Substitutions in a minibinder against a DUF455 family protein

The target was a DUF455 family protein from Alphaproteobacteria, possibly a single domain of it.

Target sequence: MTRLPQFHSLRGAAVEAIRAADLAVKTEVAQEAARRWQARTLSLRSPLDRTVPERPGRPAKPVLTPPTQVKRRSLGSLKGRIALLHAIAHIELNAVDLALDIVARFASEPVPNSFFDGWMQVAFEEAKHFRMVRQRLNDLGADYGDLPAHDGLWQAAHDTRNDLTAAWPSCR

Starting binder sequence: SKPRELMDAYREYARGKISFEELKAKIREIMGEDNLPAEKAIELMDNMADYGPIAIRPIALYLAALAQ

The two are predicted to dock like this:
């Protein structure tokens, strides 16, 4: 029986999903929040919301390494397919956390309501994509976490967290 | 620098000087052909572009930081 964290708002759900280290919990909270938001049964913010974490909750594996440019697995091998699917799974997982981070940080900003509709749909779809790619890894005898992964996506989001909500337009 | 080039491209798009397709092409040129994180970012921008430039600004800032 999977225990899901409680949440009382869309912002709160985004924060709880980001914090979750168990990837089944993370992806299920994200999708449940998206469903309730679409159904209009969830407020945008609550005084019970916890703060946006500085980094996402993650399992002990994969081991994170600095980004490296390693591409062109010219092999059509099983090992090459596993490595590519693993990299894709990691990117999909980061996209879930990034979409949720955007939702959480913009919940107090004067953006159109449709902004949240769009980003929650992204979170929902990326959670589905992660599970599908993880299943493909399992079908090949592997799992997410078997290979090292790089942390560039989230580090960039962390480095820009104070700039994400800067007033429009930012180019001046 | 790559971060400056990325934000310049985003601002050109936001001002209507280049199309969204041109923005995607510039991102690929700046970040490289084999950059999976950049391709995911472009995909996210593509999903959100119909909501206007403000909706994709967080991804542009993300790419600029990634390029440092």
């Amino acid at each position: 029986m999977t225990r899901l964290p409680q949440f009382h708002s869309l912002r709160g759900a985004a924060v709880e999903a980001i914090r979750a280290a168990d990837l089944a919990v993370k992806t299920e909270v994200a999708q449940e929040a998206a469903r309730r938001w679409q159904a209009r049964t969830l407020s945008l913010r609550s005084p019970l919301d916890r703060t946006v974490p500085e980094r996402p909750g993650r399992p002990a594996k994969p081991v994170l390494t600095p980004p490296t440019q390693v591409k062109r697995r010219s092999l059509g091998s099983l090992k090459g397919r596993i490595a590519l699917l693993h990299a894709i799974a990691h990117i999909e997982l980061n996209a879930v956390d990034l979409a949720l981070d955007i939702v959480a940080r913009f919940a107090s900003e004067p953006v159109p309501n449709s902004f949240f509709d769009g980003w929650m749909q992204v979170a929902f779809e990326e959670a589905k994509h992660f599970r599908m790619v993880r299943q493909r890894l399992n079908d090949l005898g592997a799992d997410y976490g078997d290979l090292p992964a790089h942390d560039g996506l989230w580090q960039a989001a962390h480095d820009t967290r104070n700039d994400l909500t800067a007033a429009w337009p930012s180019c001046r | 620098s790559k971060p400056r080039e990325l934000m310049d491209a985003y601002r050109e798009y936001a001002r209507g000087k280049i199309s969204f397709e041109e923005l995607k092409a510039k991102i690929r040129e700046i970040m490289g052909e084999d950059n999976l994180p950049a391709e995911k970012a472009i995909e996210l921008m593509d999903n959100m572009a119909d909501y206007g430039p403000i909706a994709i600004r967080p991804i542009a800032l993300y790419l600029a930081a990634l390029a440092q």

All structures and changes in binding described here were computed predictions, and none was checked by experiment.

The first candidate carried the binder substitutions Tyr10Asn, Glu43Ile, Asn47Ser and Leu66Asn. Tyr10 had no stable partner, Glu43 lay near the like charge of target Glu126, Asn47 grazed target Val122, and Leu66 rested on target Gly152. The set was predicted to weaken binding greatly, so the starting design remained the baseline. No reliable bound structure emerged. Any relief of charge repulsion may have been outweighed by putting polar asparagine in place of hydrophobic residues.

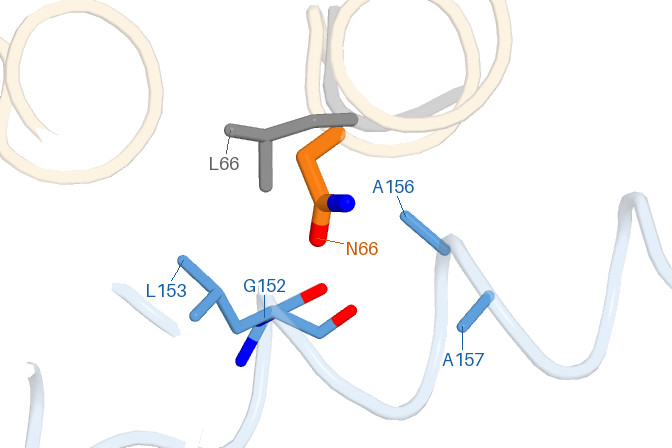
Leu66Asn is laid onto the baseline pose near target Gly152 and Leu153, with the old side chain gray, the new one orange and target residues blue. Only one of the repeated predictions is pictured each time, with dashes for its possible hydrogen bonds; some don't hold up in repeat predictions, and the text doesn't count them.

Ala14Ile and Leu61Arg came next. Ala14 made no lasting contact, while Leu61 lay against target Thr160, Asp163 and Leu164. The pair was predicted to be very harmful and was dropped. The binder could not be placed with confidence, possibly because a long, charged arginine was ill suited to packing beside target Leu164.

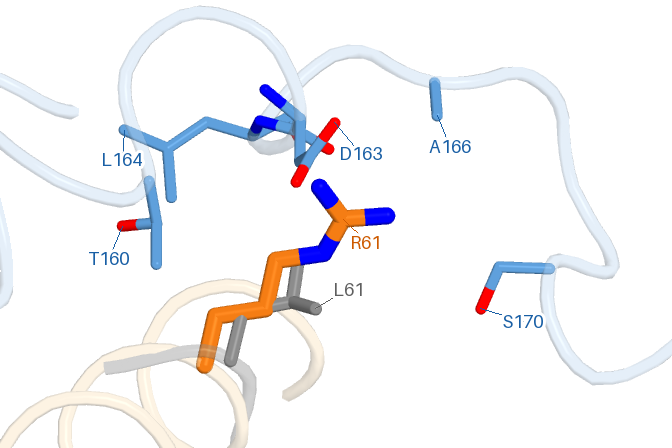
Leu61Arg is superimposed on the baseline pose beside target Thr160, Asp163 and Leu164.

Another candidate combined Asn47Arg, Ile54Met, Arg57Lys and Leu61Pro. Asn47 had only brushed target Val122, Ile54 lay on target Trp168, Arg57 hydrogen bonded to the backbone of target Asp163, and Leu61 covered target Thr160, Asp163 and Leu164. Together they were predicted to strengthen binding greatly, and this became the baseline.

Arg47 lay along target Val122 and formed a salt bridge with target Glu126, plausibly offsetting the repulsion from binder Glu43. Met54 skimmed target Phe115, Lys57 had no stable partner, and Pro61 kept the contact with target Leu164. Binder Leu44, Tyr51 and Pro58 gained target Val122, Asp117 and Phe115, respectively, while some packing on target Ala95, Gly152 and Ala156 was lost. Proline usually disturbs a helix and may have helped reseat this one, but no single substitution could be credited.

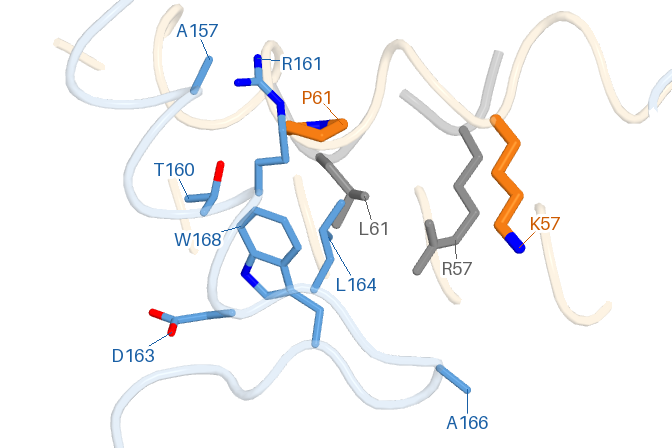
Leu61Pro and Arg57Lys are shown with target Thr160, Asp163, Leu164 and Trp168.

Met7Leu, Leu36Asn, Lys40Ile and Arg47Met were then applied to the new baseline. Met7 touched target Trp168, Leu36 and Lys40 flanked target Ile91, and Lys40 and Arg47 both paired with target Glu126. A large loss of binding was predicted, and the baseline stood. The model gave no dependable complex. Removing both positive charges probably left the target glutamate facing binder Glu43 without compensation.

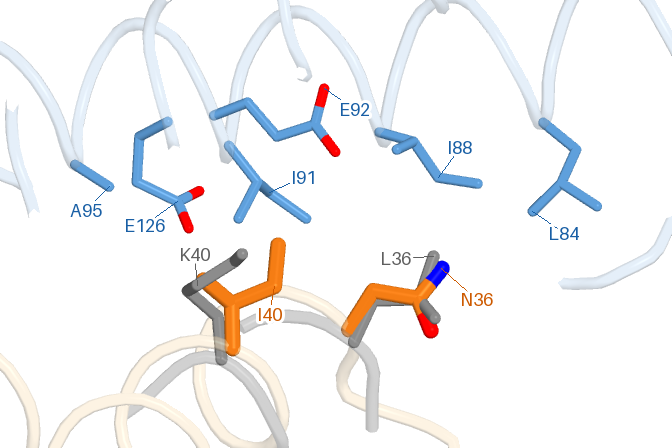
Lys40Ile and Leu36Asn are overlaid on the baseline pose near target Ile91, Glu92 and Glu126.

The next candidate contained Arg4Tyr, Arg11His, Ala55Gln and Pro61Ser. Arg4 had no regular partner, Arg11 leaned on target Trp168, the backbone of Ala55 hydrogen bonded to target Trp119, and Pro61 met target Leu164. These substitutions were predicted to be strongly harmful and were discarded. Gln55 reached target Phe115 and Trp119, with a hydrogen bond to the latter, but the pose moved. Tyr4 and His11 made no stable contact, Ser61 only grazed target Ala156 and Thr160, and binder Pro58 lost target Phe106 and Phe115. The larger glutamine may have gained its contacts by displacing its neighbors.

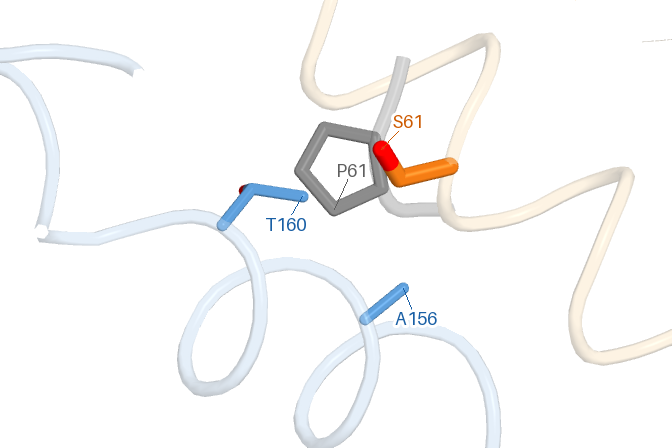
Pro61Ser is shown near target Ala156 and Thr160, with the old binder laid onto the new pose.

Arg4Leu and Arg15Phe replaced arginines in the binder's first helix, neither of which consistently touched the target. Binding was predicted to weaken sharply, and the baseline was kept. No credible pose was found. The contacts did not explain this, although trading charged residues for hydrophobic ones might have affected the binder's own fold.

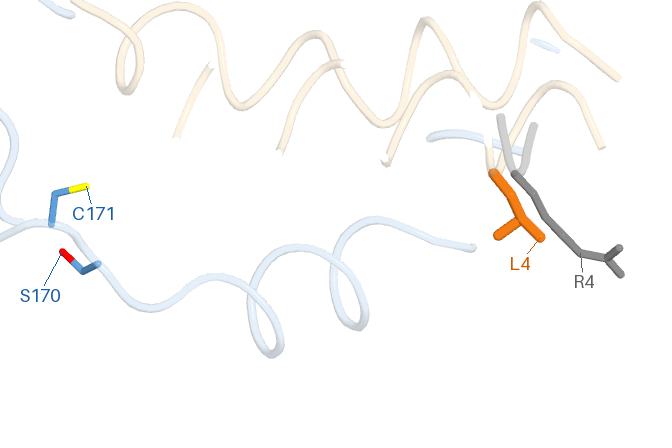
Arg4Leu is shown with target Ser170 and Cys171.

Arg11Val was paired with Tyr62Met. Arg11 lay on target Trp168, while Tyr62 packed against target Leu98, Ile102 and Ala157 and hydrogen bonded to target Asp101 and Arg161. The combination was predicted to be very harmful and was set aside. Val11 made no lasting contact. Met62 met target Leu98, Leu153 and Ala156, and binder Leu66 regained target Gly152, but the hydrogen bonds were gone. Methionine apparently supplied hydrophobic bulk without replacing the ring and hydroxyl of tyrosine.

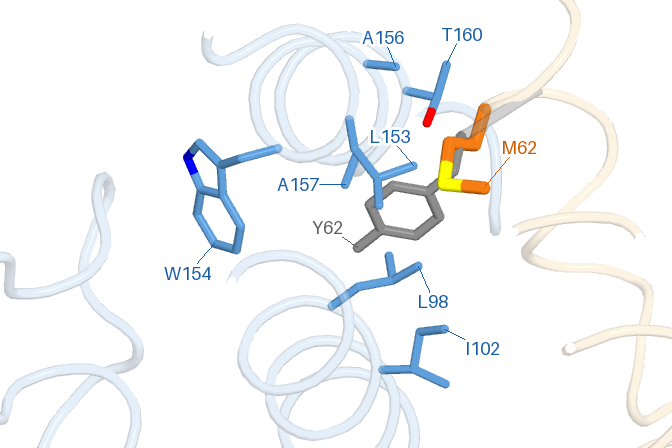
Tyr62Met is shown among target Leu98, Ile102, Leu153 and Ala156.

Arg4Lys and Arg11Phe followed, changing an arginine with no stable partner and the one resting on target Trp168. They were predicted to weaken binding, and neither was retained. Neither new side chain held a contact, and binder Tyr51 lost target Asp117. Phenylalanine might have stacked on the target tryptophan, but perhaps lacked the reach of arginine.

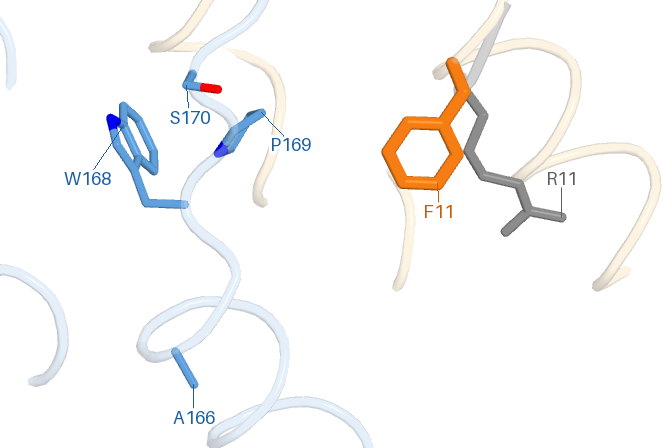
Arg11Phe is shown near target Trp168 and Pro169.

Arg47Asp and Lys57Arg were tested together. Arg47 lay on target Val122 and paired with target Glu126, whereas Lys57 had no consistent contact. The prediction was a severe weakening of binding, which left the baseline unchanged. No trustworthy complex was obtained. The charge reversal was the likelier cause, since it would replace an attraction to the target glutamate with a repulsion.

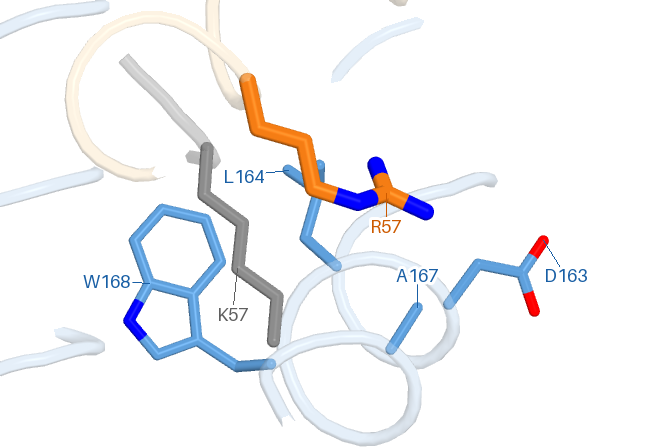
Lys57Arg is shown beside target Asp163, Leu164 and Trp168.

A further candidate carried Met48Leu and Ala65Ser. Met48 sat on target Gly118 and Trp119, and Ala65 on target Ala156. This pair was predicted to be helpful and became the baseline. Leu48 kept those partners and added target Val122, while Ser65 stayed on target Ala156. Binder Tyr51 gained a backbone hydrogen bond to target Ser114, and binder Pro58 reached target Trp119. In exchange, binder Arg47 left target Val122 and binder Tyr62 lost its bond to target Asp101. Branched leucine may have fitted the shallow surface over the glycine more snugly than flexible methionine.

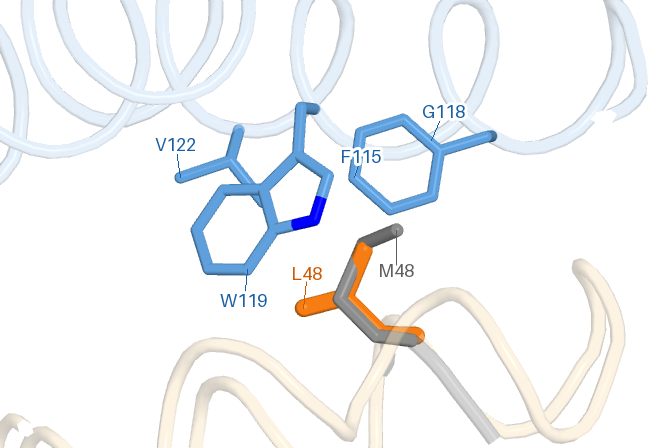
Met48Leu is shown against target Gly118, Trp119 and Val122.

Arg4Gln was then combined with the reversal Leu48Met. Arg4 still lacked a stable partner, and Leu48 covered target Gly118, Trp119 and Val122. The candidate was predicted to be harmful and was not adopted. Gln4 made no regular contact and Met48 touched the same residues as leucine, but the surrounding changes were undone. Binder Arg47 and Tyr62 recovered their earlier contacts, while binder Tyr51 lost its bond to target Ser114 and binder Pro58 left target Trp119. Because Ser65 remained, this suggested that leucine had shaped the local fit, although Gln4 could have contributed to the loss.

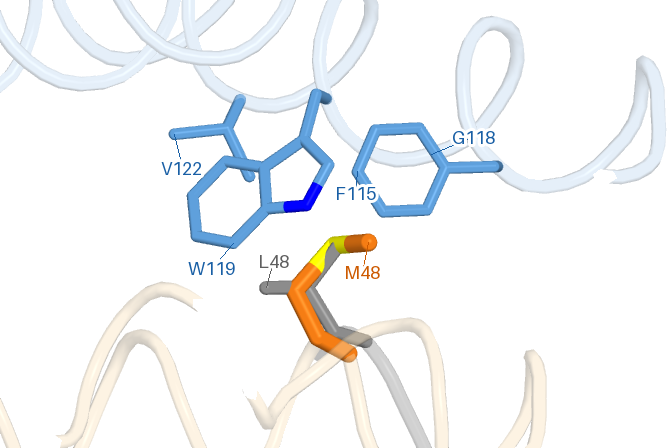
Leu48Met is shown with target Phe115, Gly118, Trp119 and Val122.

Lys40Glu, Met54Leu, Lys57Arg and Leu66Met formed the next set. Lys40 touched target Ile91 and paired with target Glu126. In this baseline, Met54 lay on target Cys171 and Lys57 on target Trp168, while Leu66 had no lasting contact. Binding was predicted to be much weaker, so the set was rejected. The binder had no reliable placement. Three substitutions were conservative, which directed suspicion to the new negative charge near target Glu126.

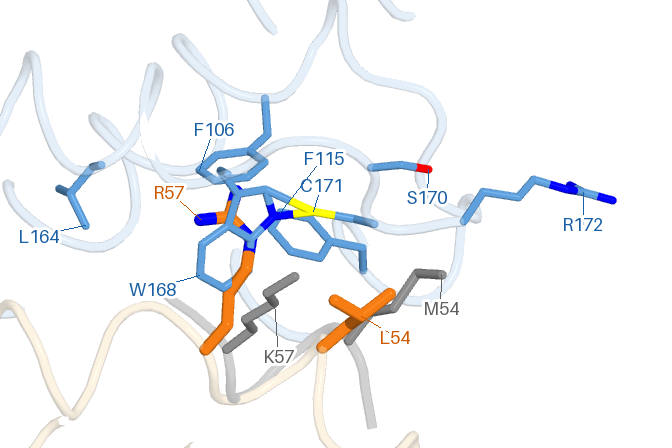
Lys57Arg and Met54Leu are laid onto the baseline pose near target Trp168 and Cys171.

Tyr51Asn was tried with Pro61Leu. Tyr51, in a binder loop, spread over target Ser114, Asp117 and Gly118 and made a backbone hydrogen bond to that serine. Pro61 touched target Leu164. The pair was predicted to be highly harmful, and the baseline held. Asn51 bonded to the backbone of target Ser114 but lost the ring's packing. Leu61 met target Thr160 and Leu164, and binder Met54, Tyr62 and Leu66 gained target Trp168, Ala156 and Gly152, respectively, while binder Pro58 lost target Phe115. This resembled the starting arrangement, hinting that proline had influenced the seating of the helix.

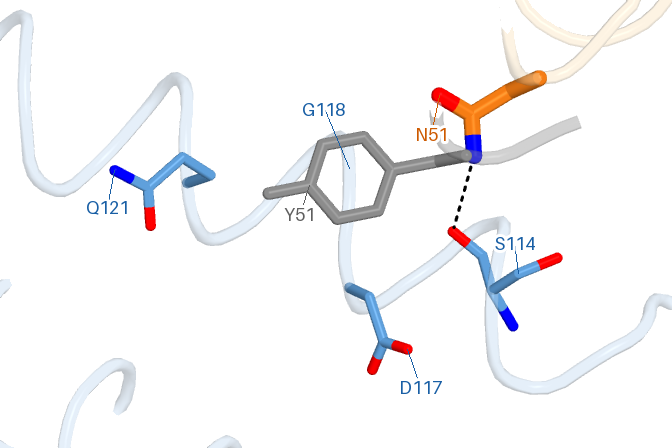
Tyr51Asn is shown beside target Ser114, Asp117 and Gly118.

Leu48Ala and Tyr51Ala shortened side chains that together covered target Ser114, Asp117, Gly118, Trp119 and Val122. They were predicted to weaken binding substantially and were not kept. Ala48 retained only target Trp119, and Ala51 scarcely reached target Ser114. The binder shifted, its Leu44 moving from target Val122 to Glu126 and its Pro58 and Ile59 leaving target Trp119, though its Arg47 regained Val122. Since glycine has no side chain, the binder probably had to supply the bulk over target Gly118.

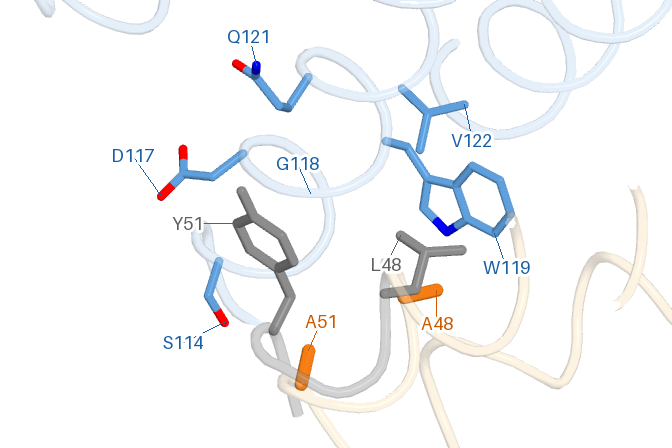
Tyr51Ala and Leu48Ala are shown facing target Ser114, Gly118, Trp119 and Val122.

Leu36Met, Met54Arg, Ala55Arg and Leu66Ala were introduced together. Leu36 lay on target Ile91, Met54 on target Cys171, and the Ala55 backbone bonded to target Trp119. Leu66 had no stable partner. A strongly harmful effect was predicted, and the baseline was retained. No convincing pose resulted. Adjacent arginines would probably have brought too much bulk and charge to a largely hydrophobic region.

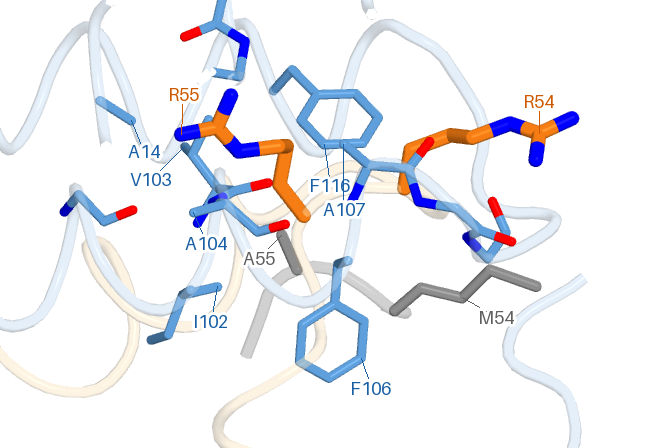
Met54Arg and Ala55Arg are overlaid on the baseline pose with target residues including Ile102, Val103, Phe106 and Phe116.

Tyr51Asn appeared again, now with Tyr62Ser. Tyr51 covered target Ser114, Asp117 and Gly118, and Tyr62 lay against target Leu98 and Leu153. This candidate was predicted to weaken binding greatly and was abandoned. The complex could not be modelled with confidence. Small polar residues presumably could not replace the broad surfaces of the rings.

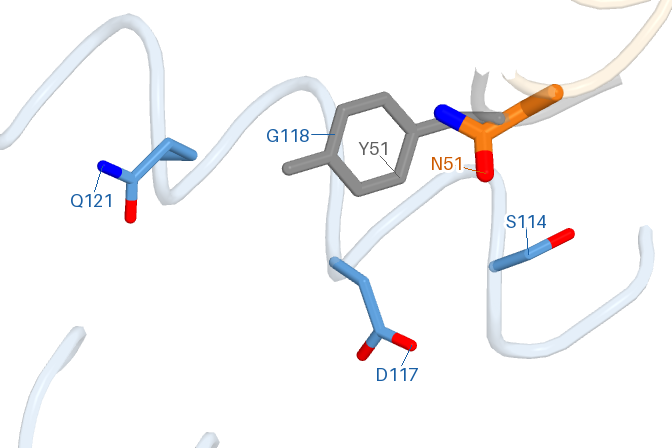
Tyr51Asn is superimposed on the baseline pose near target Ser114, Asp117 and Gly118.

Leu48Trp and Pro61Tyr enlarged the residue over target Gly118, Trp119 and Val122 and the one beside target Leu164. The prediction marked them as very harmful, and the baseline stayed. No dependable pose emerged, perhaps because large, rigid rings crowded sites that were already closely packed.

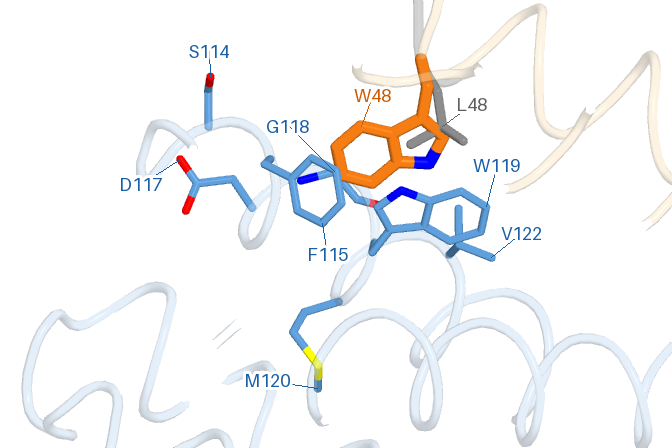
Leu48Trp is laid onto the baseline pose against target Gly118, Trp119 and Val122.

Leu36Tyr, Pro37Leu, Tyr51Ser and Ala55Val made up another candidate. Leu36 and Pro37 both touched target Ile91, Tyr51 lay across target Ser114, Asp117 and Gly118, and the Ala55 backbone bonded to target Trp119. Binding was predicted to fall steeply, and none was carried forward. The bound structure was uncertain. Loss of the Tyr51 ring and crowding by valine were both plausible causes, but could not be separated from the other changes.

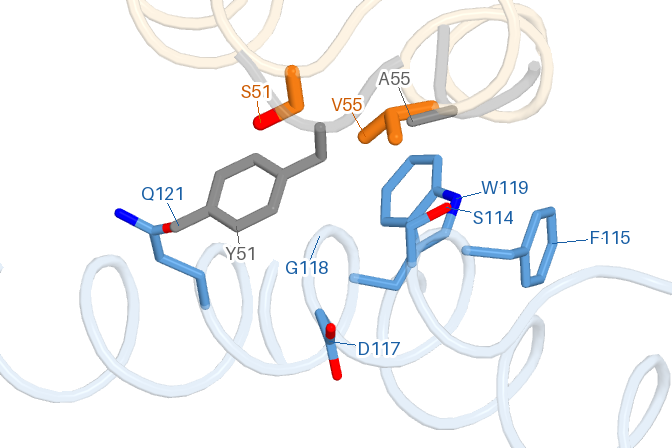
Tyr51Ser and Ala55Val are shown with target Ser114, Phe115, Gly118 and Trp119.

The best design overall carried Asn47Arg, Met48Leu, Ile54Met, Arg57Lys, Leu61Pro and Ala65Ser. It was predicted to bind far more strongly than the starting design, with a confidently modelled interface.

Final binder sequence: SKPRELMDAYREYARGKISFEELKAKIREIMGEDNLPAEKAIELMDRLADYGPMAIKPIAPYLASLAQ

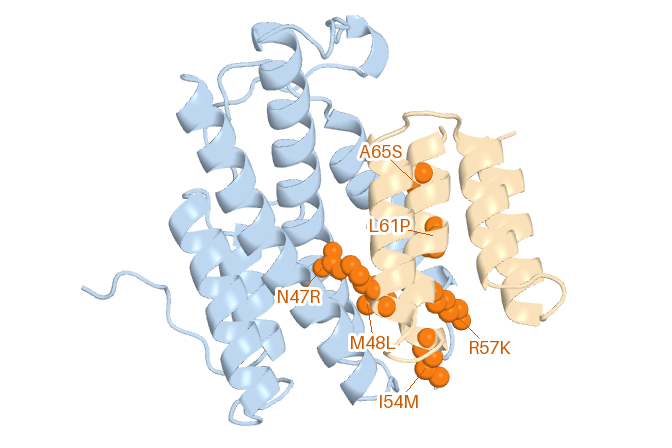
The final complex is shown with the target pale blue, the binder pale orange and the side chains that differ from the start as orange spheres.

The predictions favored a binder that covered the target's hydrophobic surface with closely fitted side chains and met target Glu126 with positive charge, supplied by Lys40 and Arg47. At the center, they favored medium-sized leucine at binder position 48 over target Gly118, Trp119 and Val122, an aromatic ring at 51 over target Ser114 and Asp117, and small alanine at 55 beside target Trp119. Binder Pro58 lay among target Ile102, Phe106, Phe115 and Trp119, compact Pro61 met target Leu164, and aromatic Tyr62 covered target Leu98 and Leu153. Nonpolar Leu36 and Pro37 held the edge at target Ile91.

The predictions disfavored neutral or acidic replacements at binder positions 40 and 47, loss of either tyrosine ring at 51 and 62, much smaller or larger residues at 48, and added bulk at 55 or 61. Candidates that replaced the first helix's arginines also fared worse, even where no contact explained it. Because every candidate combined substitutions, these preferences remained inferences from groups of changes.